The target is a DUF4411 family protein from Actinomycetes, or possibly one domain of it.

Target sequence: MYLVDSNIVINGFRTYPPDSFPSYWRAIESFVERGKFLFHEKVCEEILIHEDDKSSWLKKTVPRDCWIRRDDEIESYRAVAKWARVDRQPAYNPQEVRQFLNIADSWLVASAHAKRFTILTNETPAASKEKRIKIPDAAEAFSIPCISNLQFLRRHNLRF

Its site combines a hydrophobic patch (Ile74, Tyr77, Leu101 and Trp107) with charged residues, including Glu41, Glu45, Arg69, Arg70, Asp71, Arg78 and Arg85. An 85-residue minibinder meets this surface with its second and third helices and the loop between them.

Starting binder: SEFLEFAKKLLKFVKKSDDFKKHYDEQTQYVVVAWARDGSPILNKMIPLISAVLKALRLKNKKKAIKVLKELIKAVEAEIKRSNQ

Backbone model:
Amino acid sequence: MYLVDSNIVINGFRTYPPDSFPSYWRAIESFVERGKFLFHEKVCEEILIHEDDKSSWLKKTVPRDCWIRRDDEIESYRAVAKWARVDRQPAYNPQEVRQFLNIADSWLVASAHAKRFTILTNETPAASKEKRIKIPDAAEAFSIPCISNLQFLRRHNLRF
Amino acid sequence: SEFLEFAKKLLKFVKKSDDFKKHYDEQTQYVVVAWARDGSPILNKMIPLISAVLKALRLKNKKKAIKVLKELIKAVEAEIKRSNQ
């Protein structure tokens, strides 16, 4: 089961415009309908704030009843927060820690840790100059698998 | 404690009106972030109550949110007193 990063949808609408790539989105929707693609409430809120075609797609494709909720994941969230604040070396800048803890990224890692999901994200590990906390780096600290959209397509032999 | 002060402010906001129902994401995030940032071992015992607060806010259940916030505040105050003895 895959826990989907918001950018898979947001950048997906740019990379695979639905008018030109209807079969791509039908495949994504099939995975959602089969319970293989899961969406955290923080991710859903990030997509909905756009108030455009991708927000409309989310409302039609992922009902609110299916959203992964944060209210039963707070123990894992605290572990992720402790890692970001204290355990990771070298230390992150406190401003970057606060940002990470306030966006969907930290909850994706917490939910995947609590429920053993694979994270679907195109984020890559931080390069040497990157100061932000990246999803793959946080996920590795908790032995959580991350795969890219391309790796997902290849793994499932999806063609468009 | 910063978490205790935030929990008390949230209780007042919930009691004042139904406006809390429009602010679920912000309110739940601040409760969880304040709790996680505190790091105190005494707050480890509060996980079930914090989860209950988040669920009550998500379901927009005013009566339940007031009840579990009062229980959370009381439990945190009791643990703070115990740790100071």

All structures and binding outcomes here are computer predictions, with nothing measured. Each round mutates the binder and compares the result with the best design so far.

## Round 1

Q: On the binder's third helix, Asn44 hydrogen-bonds to target Arg78 and Lys55 rests against target Asp71. What does N44H/K55M do?

A: It is predicted to impair binding severely and is dropped. No reliable bound structure emerges. Histidine may fit poorly beside the arginine, or the lysine's charge may be missed near the aspartate.

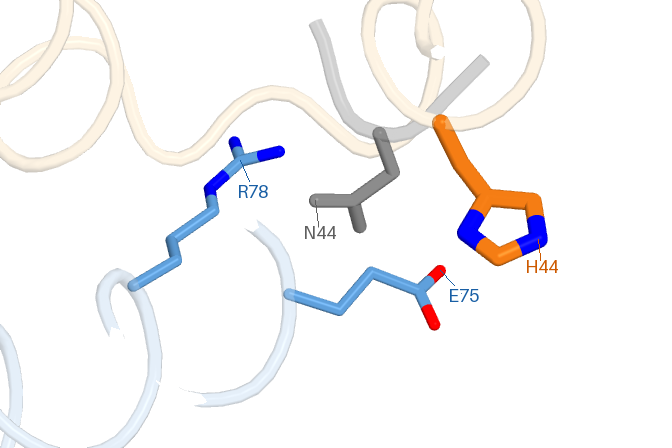
N44H near target Glu75 and Arg78, with the old side chain gray, the new one orange and target residues blue. Only one of the repeated predictions is pictured each time, with dashes for its possible hydrogen bonds; some don't hold up in repeat predictions, and the text doesn't count them.

## Round 2

Q: Tyr24, on the second helix, touches and hydrogen-bonds to target Glu41. Arg58, on the third, forms a salt bridge with target Asp71 and lies against the like-charged target Arg69. How does Y24E/R58A fare?

A: The pair is predicted to impair binding greatly, so the starting design stays. The binder's placement becomes uncertain. Glutamate could repel target Glu41, and alanine cannot form the salt bridge.

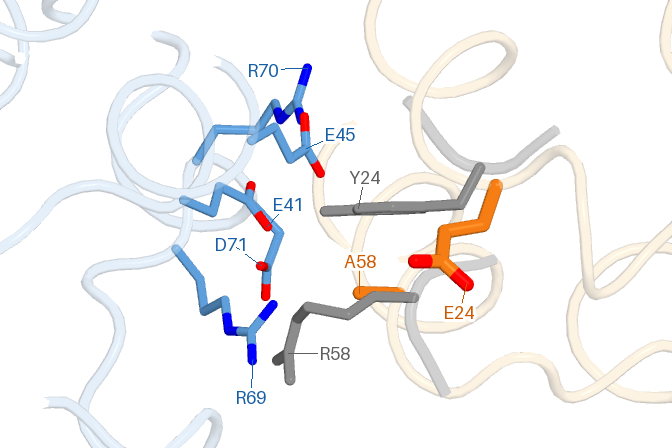
Y24E/R58A laid onto the earlier pose, with target Glu41, Arg69 and Asp71.

## Round 3

Q: Lys21, on the second helix, makes no lasting contact, and loop residue Leu43 only grazes target Arg78. What comes of K21E/L43T?

A: It is predicted to improve binding and is carried forward. Neither new residue adds a contact. Binder Leu54 gains target Ile74, while binder Asp25 loses its salt bridge to target Lys42 and Ala36 leaves target Tyr77 and Arg78. These shifts do not clearly explain the gain.

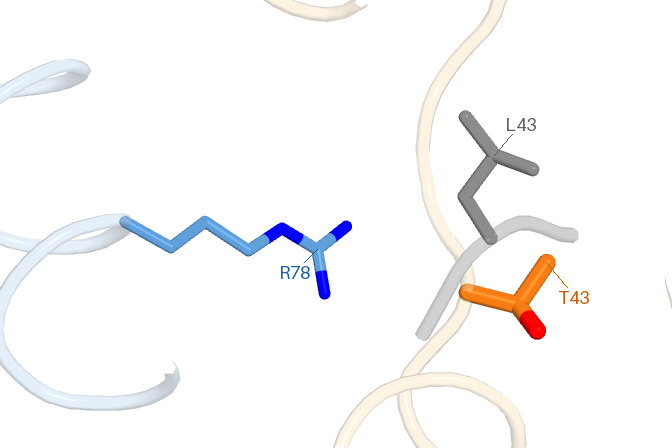
L43T beside target Arg78.

## Round 4

Q: On the second helix, Thr28 currently has no stable partner and Trp35 leans on target Arg78. What happens with T28V/W35F?

A: Predicted binding is essentially unchanged, and the mutations are not kept. Val28 brushes target Arg70, Phe35 touches target Ile74 and Arg78, and binder Gln29 gains hydrogen bonds. A smaller aromatic ring seems tolerable at position 35.

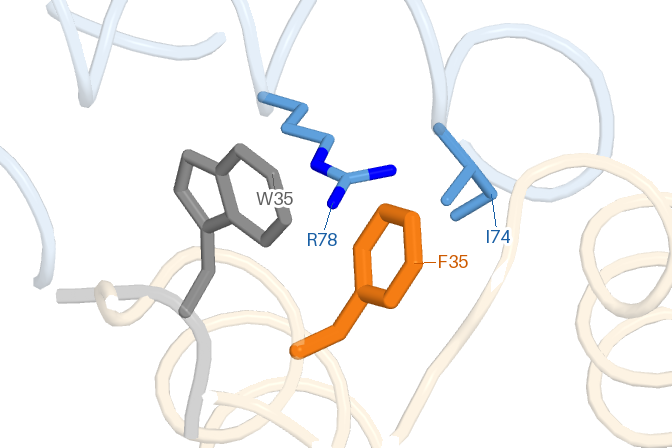
W35F with target Ile74 and Arg78, the old binder laid onto the new pose.

## Round 5

Q: Ala36, at the end of the second helix, lightly touches target Arg85, while Arg58 pairs with target Asp71. What is the effect of A36V/R58N?

A: It is predicted to impair binding sharply and is discarded. The model finds no convincing complex. Asparagine is neutral and probably too short to replace arginine, though the branched valine may also disturb the helix.

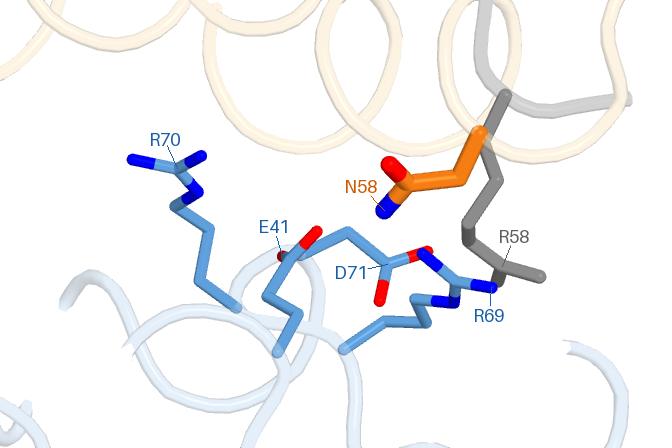
R58N near target Arg69, Arg70 and Asp71.

## Round 6

Q: Binder Glu21 has no regular partner, and Asn44 hydrogen-bonds to target Arg78. Where does E21S/N44I lead?

A: This variant is predicted to impair binding heavily and is set aside. It yields no trustworthy pose. Isoleucine's side chain cannot accept a hydrogen bond, making it the likelier cause.

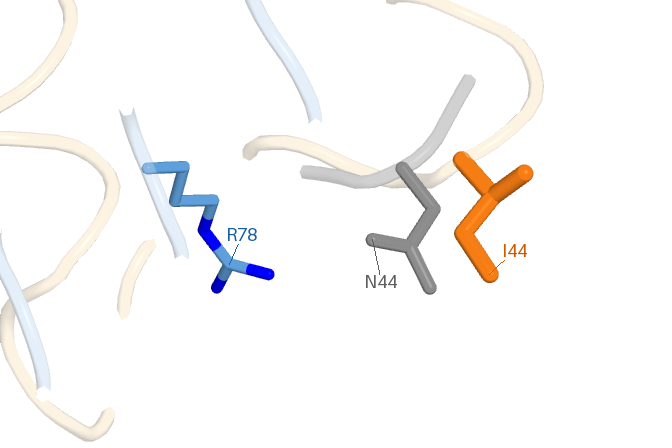
N44I beside target Arg78.

## Round 7

Q: Gln29, on the second helix, skims target Asn102. Leu54, on the third, sits against target Asp71 and Ile74. What does Q29L/L54F change?

A: It is predicted to impair binding and is not retained. Leu29 meets target Leu101 and Asn102, but Phe54 keeps only Ile74, which binder Ile47 stops touching. The larger ring may unsettle the packing there.

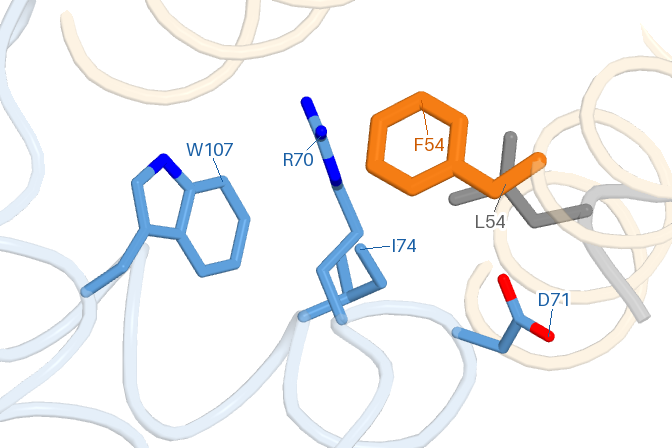
L54F among target Arg70, Asp71, Ile74 and Trp107.

## Round 8

Q: Neither Lys45, on the third helix, nor Val76, on the fourth, contacts the target consistently. What follows from K45E/V76A?

A: The pair is predicted to improve binding and joins the best design so far. Both positions remain outside the interface. Elsewhere, binder Glu21 forms a salt bridge with target Arg64, Gln29 hydrogen-bonds to target Lys42, and Arg37 touches target Arg98. The effect looks indirect, perhaps because a less positive binder suits this arginine-rich site.

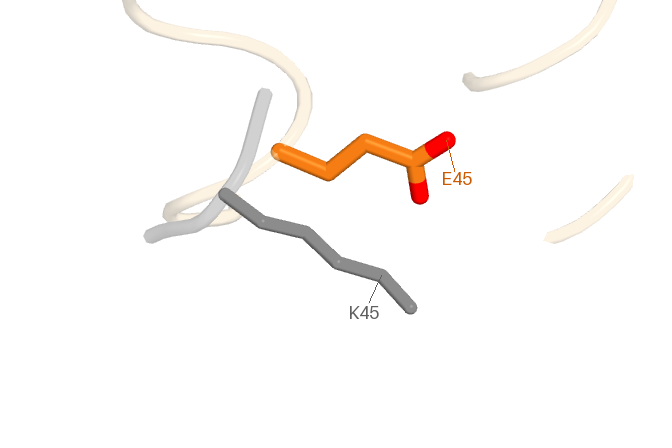
K45E, with no target residue close enough to be drawn.

## Round 9

Q: Asn44 hydrogen-bonds to target Arg78, and Ile47, a turn further along, touches target Ile74, Glu75 and Arg78. How does N44E/I47V perform?

A: It is predicted to impair binding by a wide margin and is dropped. Glu44 finds no lasting partner despite its complementary charge, and Val47 reaches only target Glu75. Glutamate may be too long here, and valine too short.

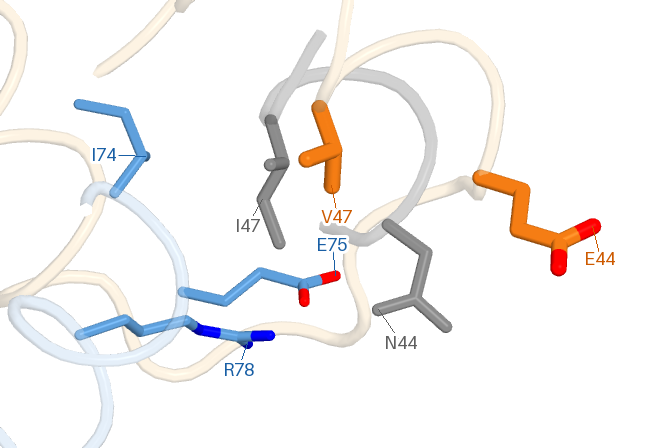
N44E/I47V facing target Ile74, Glu75 and Arg78.

## Round 10

Q: Thr28 lacks a persistent contact, while Ser51, on the third helix, hydrogen-bonds to the backbone of target Asp71. What does T28S/S51T bring?

A: It is predicted to impair binding, so it goes no further. Ser28 grazes target Arg70, and Thr51 keeps the hydrogen bond while also pressing against Asp71. The contacts offer no clear explanation.

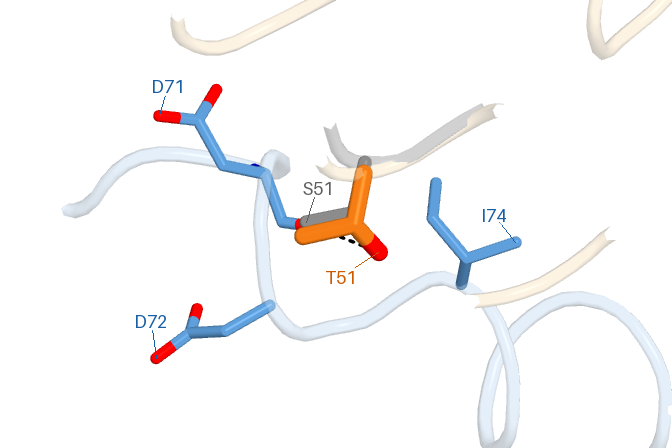
S51T near target Asp71, Asp72 and Ile74.

## Round 11

Q: Binder Glu21 pairs with target Arg64, and loop residue Gly39 just reaches target Arg85. What results from E21D/G39F?

A: The change is predicted to impair binding and is left behind. Asp21 loses the salt bridge, Phe39 merely brushes target Arg78, and binder Tyr24 lets go of target Glu41. Aspartate may lack the reach, or the loop may need glycine's flexibility.

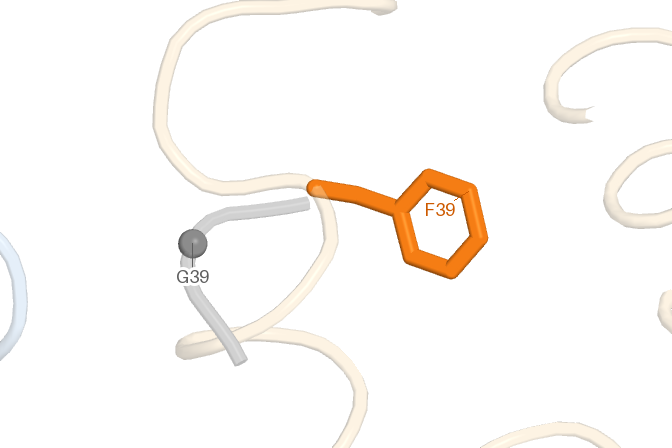
G39F, the old binder laid onto the new pose, with no target residue near enough to draw.

## Round 12

Q: Tyr24 touches and hydrogen-bonds to target Glu41, and Lys55 lies against target Asp71. What happens with Y24G/K55N?

A: It is predicted to impair binding greatly and is discarded. Gly24 holds no contact, Asn55 scarcely reaches Asp71, and binder Glu21 loses target Arg64. Both substitutions remove contact surface, and glycine may also loosen the helix.

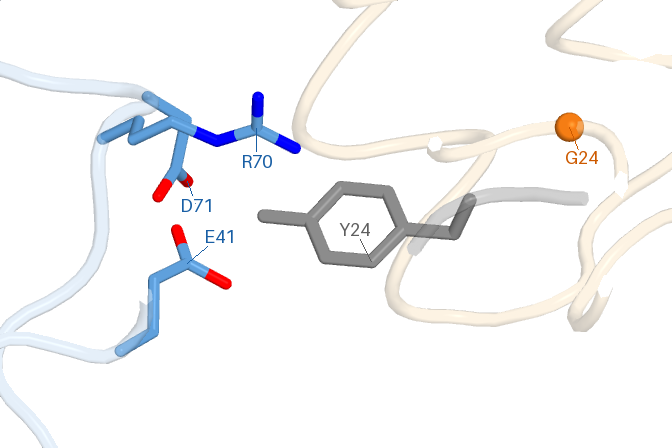
Y24G near target Glu41, Arg70 and Asp71.

## Round 13

Q: Binder Lys55 and Arg58 both meet target Asp71, the arginine through a salt bridge. How does K55E/R58H fare?

A: The pair is predicted to impair binding severely and is not kept. No dependable pose is found. Glutamate and a mostly neutral histidine probably turn attraction to Asp71 into repulsion.

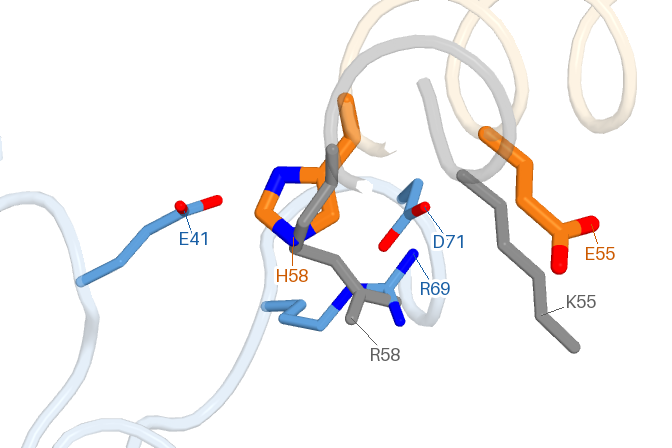
K55E/R58H near target Glu41, Arg69 and Asp71.

## Round 14

Q: Loop residue Ile42 touches target Arg78 and hydrogen-bonds to it through its backbone, while Arg58 pairs with target Asp71. What does I42L/R58L do?

A: It is predicted to impair binding sharply and is dropped, with the complex left poorly defined. Every replacement of Arg58 has ended this way, suggesting that its salt bridge matters, although none was tested alone.

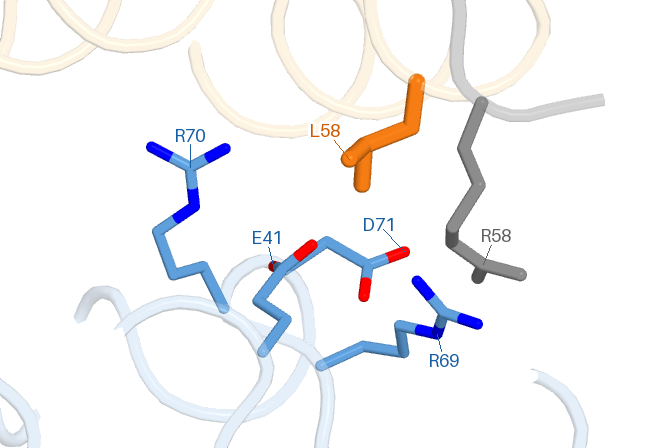
R58L near target Arg69, Arg70 and Asp71.

## Round 15

Q: Asp25, on the second helix, sits against the like-charged target Glu45, and Asn44 hydrogen-bonds to target Arg78. What comes of D25N/N44D?

A: It is predicted to improve binding and is carried forward. The pose shifts: Asn25 hydrogen-bonds to target Arg70, and Asp44 forms a salt bridge with Arg78. Binder Thr28 now engages target Arg70 and Trp107, while Gln29 releases target Lys42. Relieving repulsion at position 25 and adding charge at 44, without lengthening the side chain, could both help.

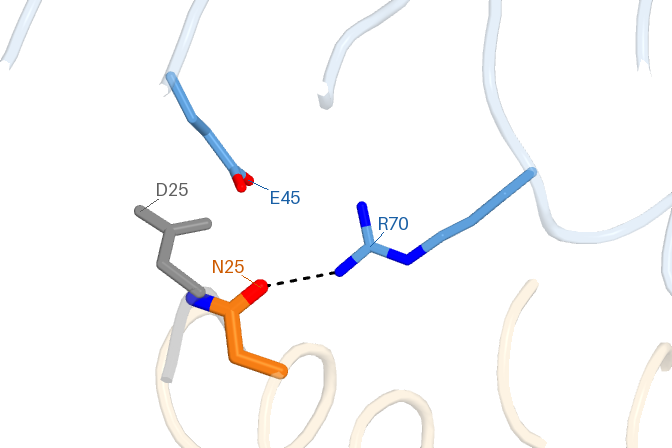
D25N with target Glu45 and Arg70.

## Round 16

Q: Val32, on the second helix, nestles against target Tyr77, Leu101 and Asn102. Ser51 hydrogen-bonds to the backbone of target Asp71. What is the effect of V32P/S51R?

A: It is predicted to impair binding heavily and is set aside. Pro32 touches target Tyr77 and Trp107, and Arg51 keeps the hydrogen bond, but binder Tyr24 and Asn25 lose target Arg70. Proline probably distorts the helix, and arginine's bulk may contribute.

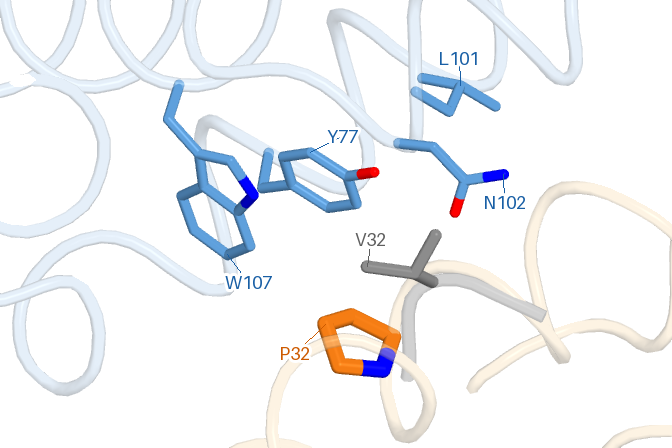
V32P among target Tyr77, Leu101, Asn102 and Trp107.

## Round 17

Q: Thr28 now hydrogen-bonds to target Arg70 and touches Trp107, while loop residue Ser40 has no fixed partner. What does T28V/S40G do?

A: The pair is predicted to impair binding and is not retained. Val28 only rests against Arg70, Gly40 adds no contact, and binder Asp38 loses its salt bridge to target Arg85. Valine seemed tolerated in round 4, when Thr28 had no hydrogen bond to lose, so the hydroxyl may matter in this pose. A looser loop is another possibility.

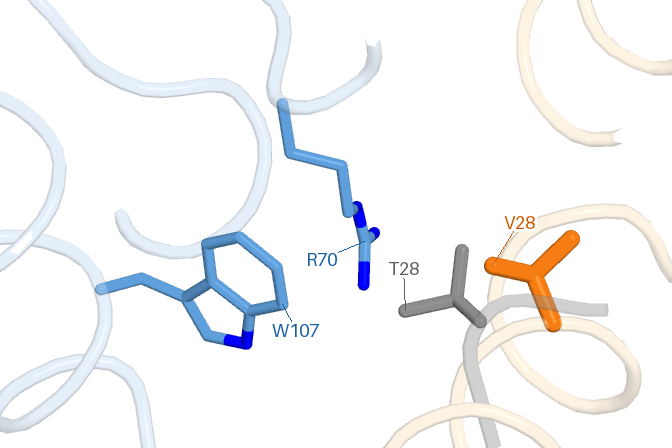
T28V beside target Arg70 and Trp107.

## What the predictions favor

The best design overall comes from round 15 and carries K21E/D25N/L43T/N44D/K45E/V76A. It is predicted to improve binding greatly over the start, with a confidently modelled interface.

Final binder: SEFLEFAKKLLKFVKKSDDFEKHYNEQTQYVVVAWARDGSPITDEMIPLISAVLKALRLKNKKKAIKVLKELIKAAEAEIKRSNQ

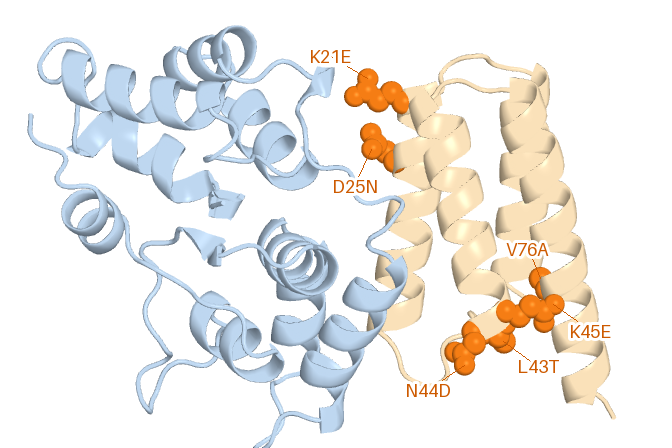
The final complex, with the target pale blue, the binder pale orange and side chains that differ from the start as orange spheres.

Because mutations came in pairs, individual preferences are inferences. The predictions favor a hydrophobic center, with binder Val31, Val32 and Trp35 against target Tyr77, and Trp35, Ile47, Ile50 and Leu54 around target Ile74. Phenylalanine appears acceptable at position 35.

Around target Asp71, they favor positive side chains, Arg58 and Lys55, with the small Ser51 bonding to its backbone. Target Arg78 suits a short hydrogen-bond acceptor at binder position 44, aspartate in the best design, and target Arg85 pairs with binder Asp38. Binder Tyr24 holds target Glu41, while the neutral, polar Asn25 and Thr28 serve target Arg70.

The changes to avoid are removing the positive charges at binder positions 55 and 58, replacing Tyr24 with a tiny or acidic residue, enlarging the side chains at 44, 51 or 54, and putting proline in the second helix.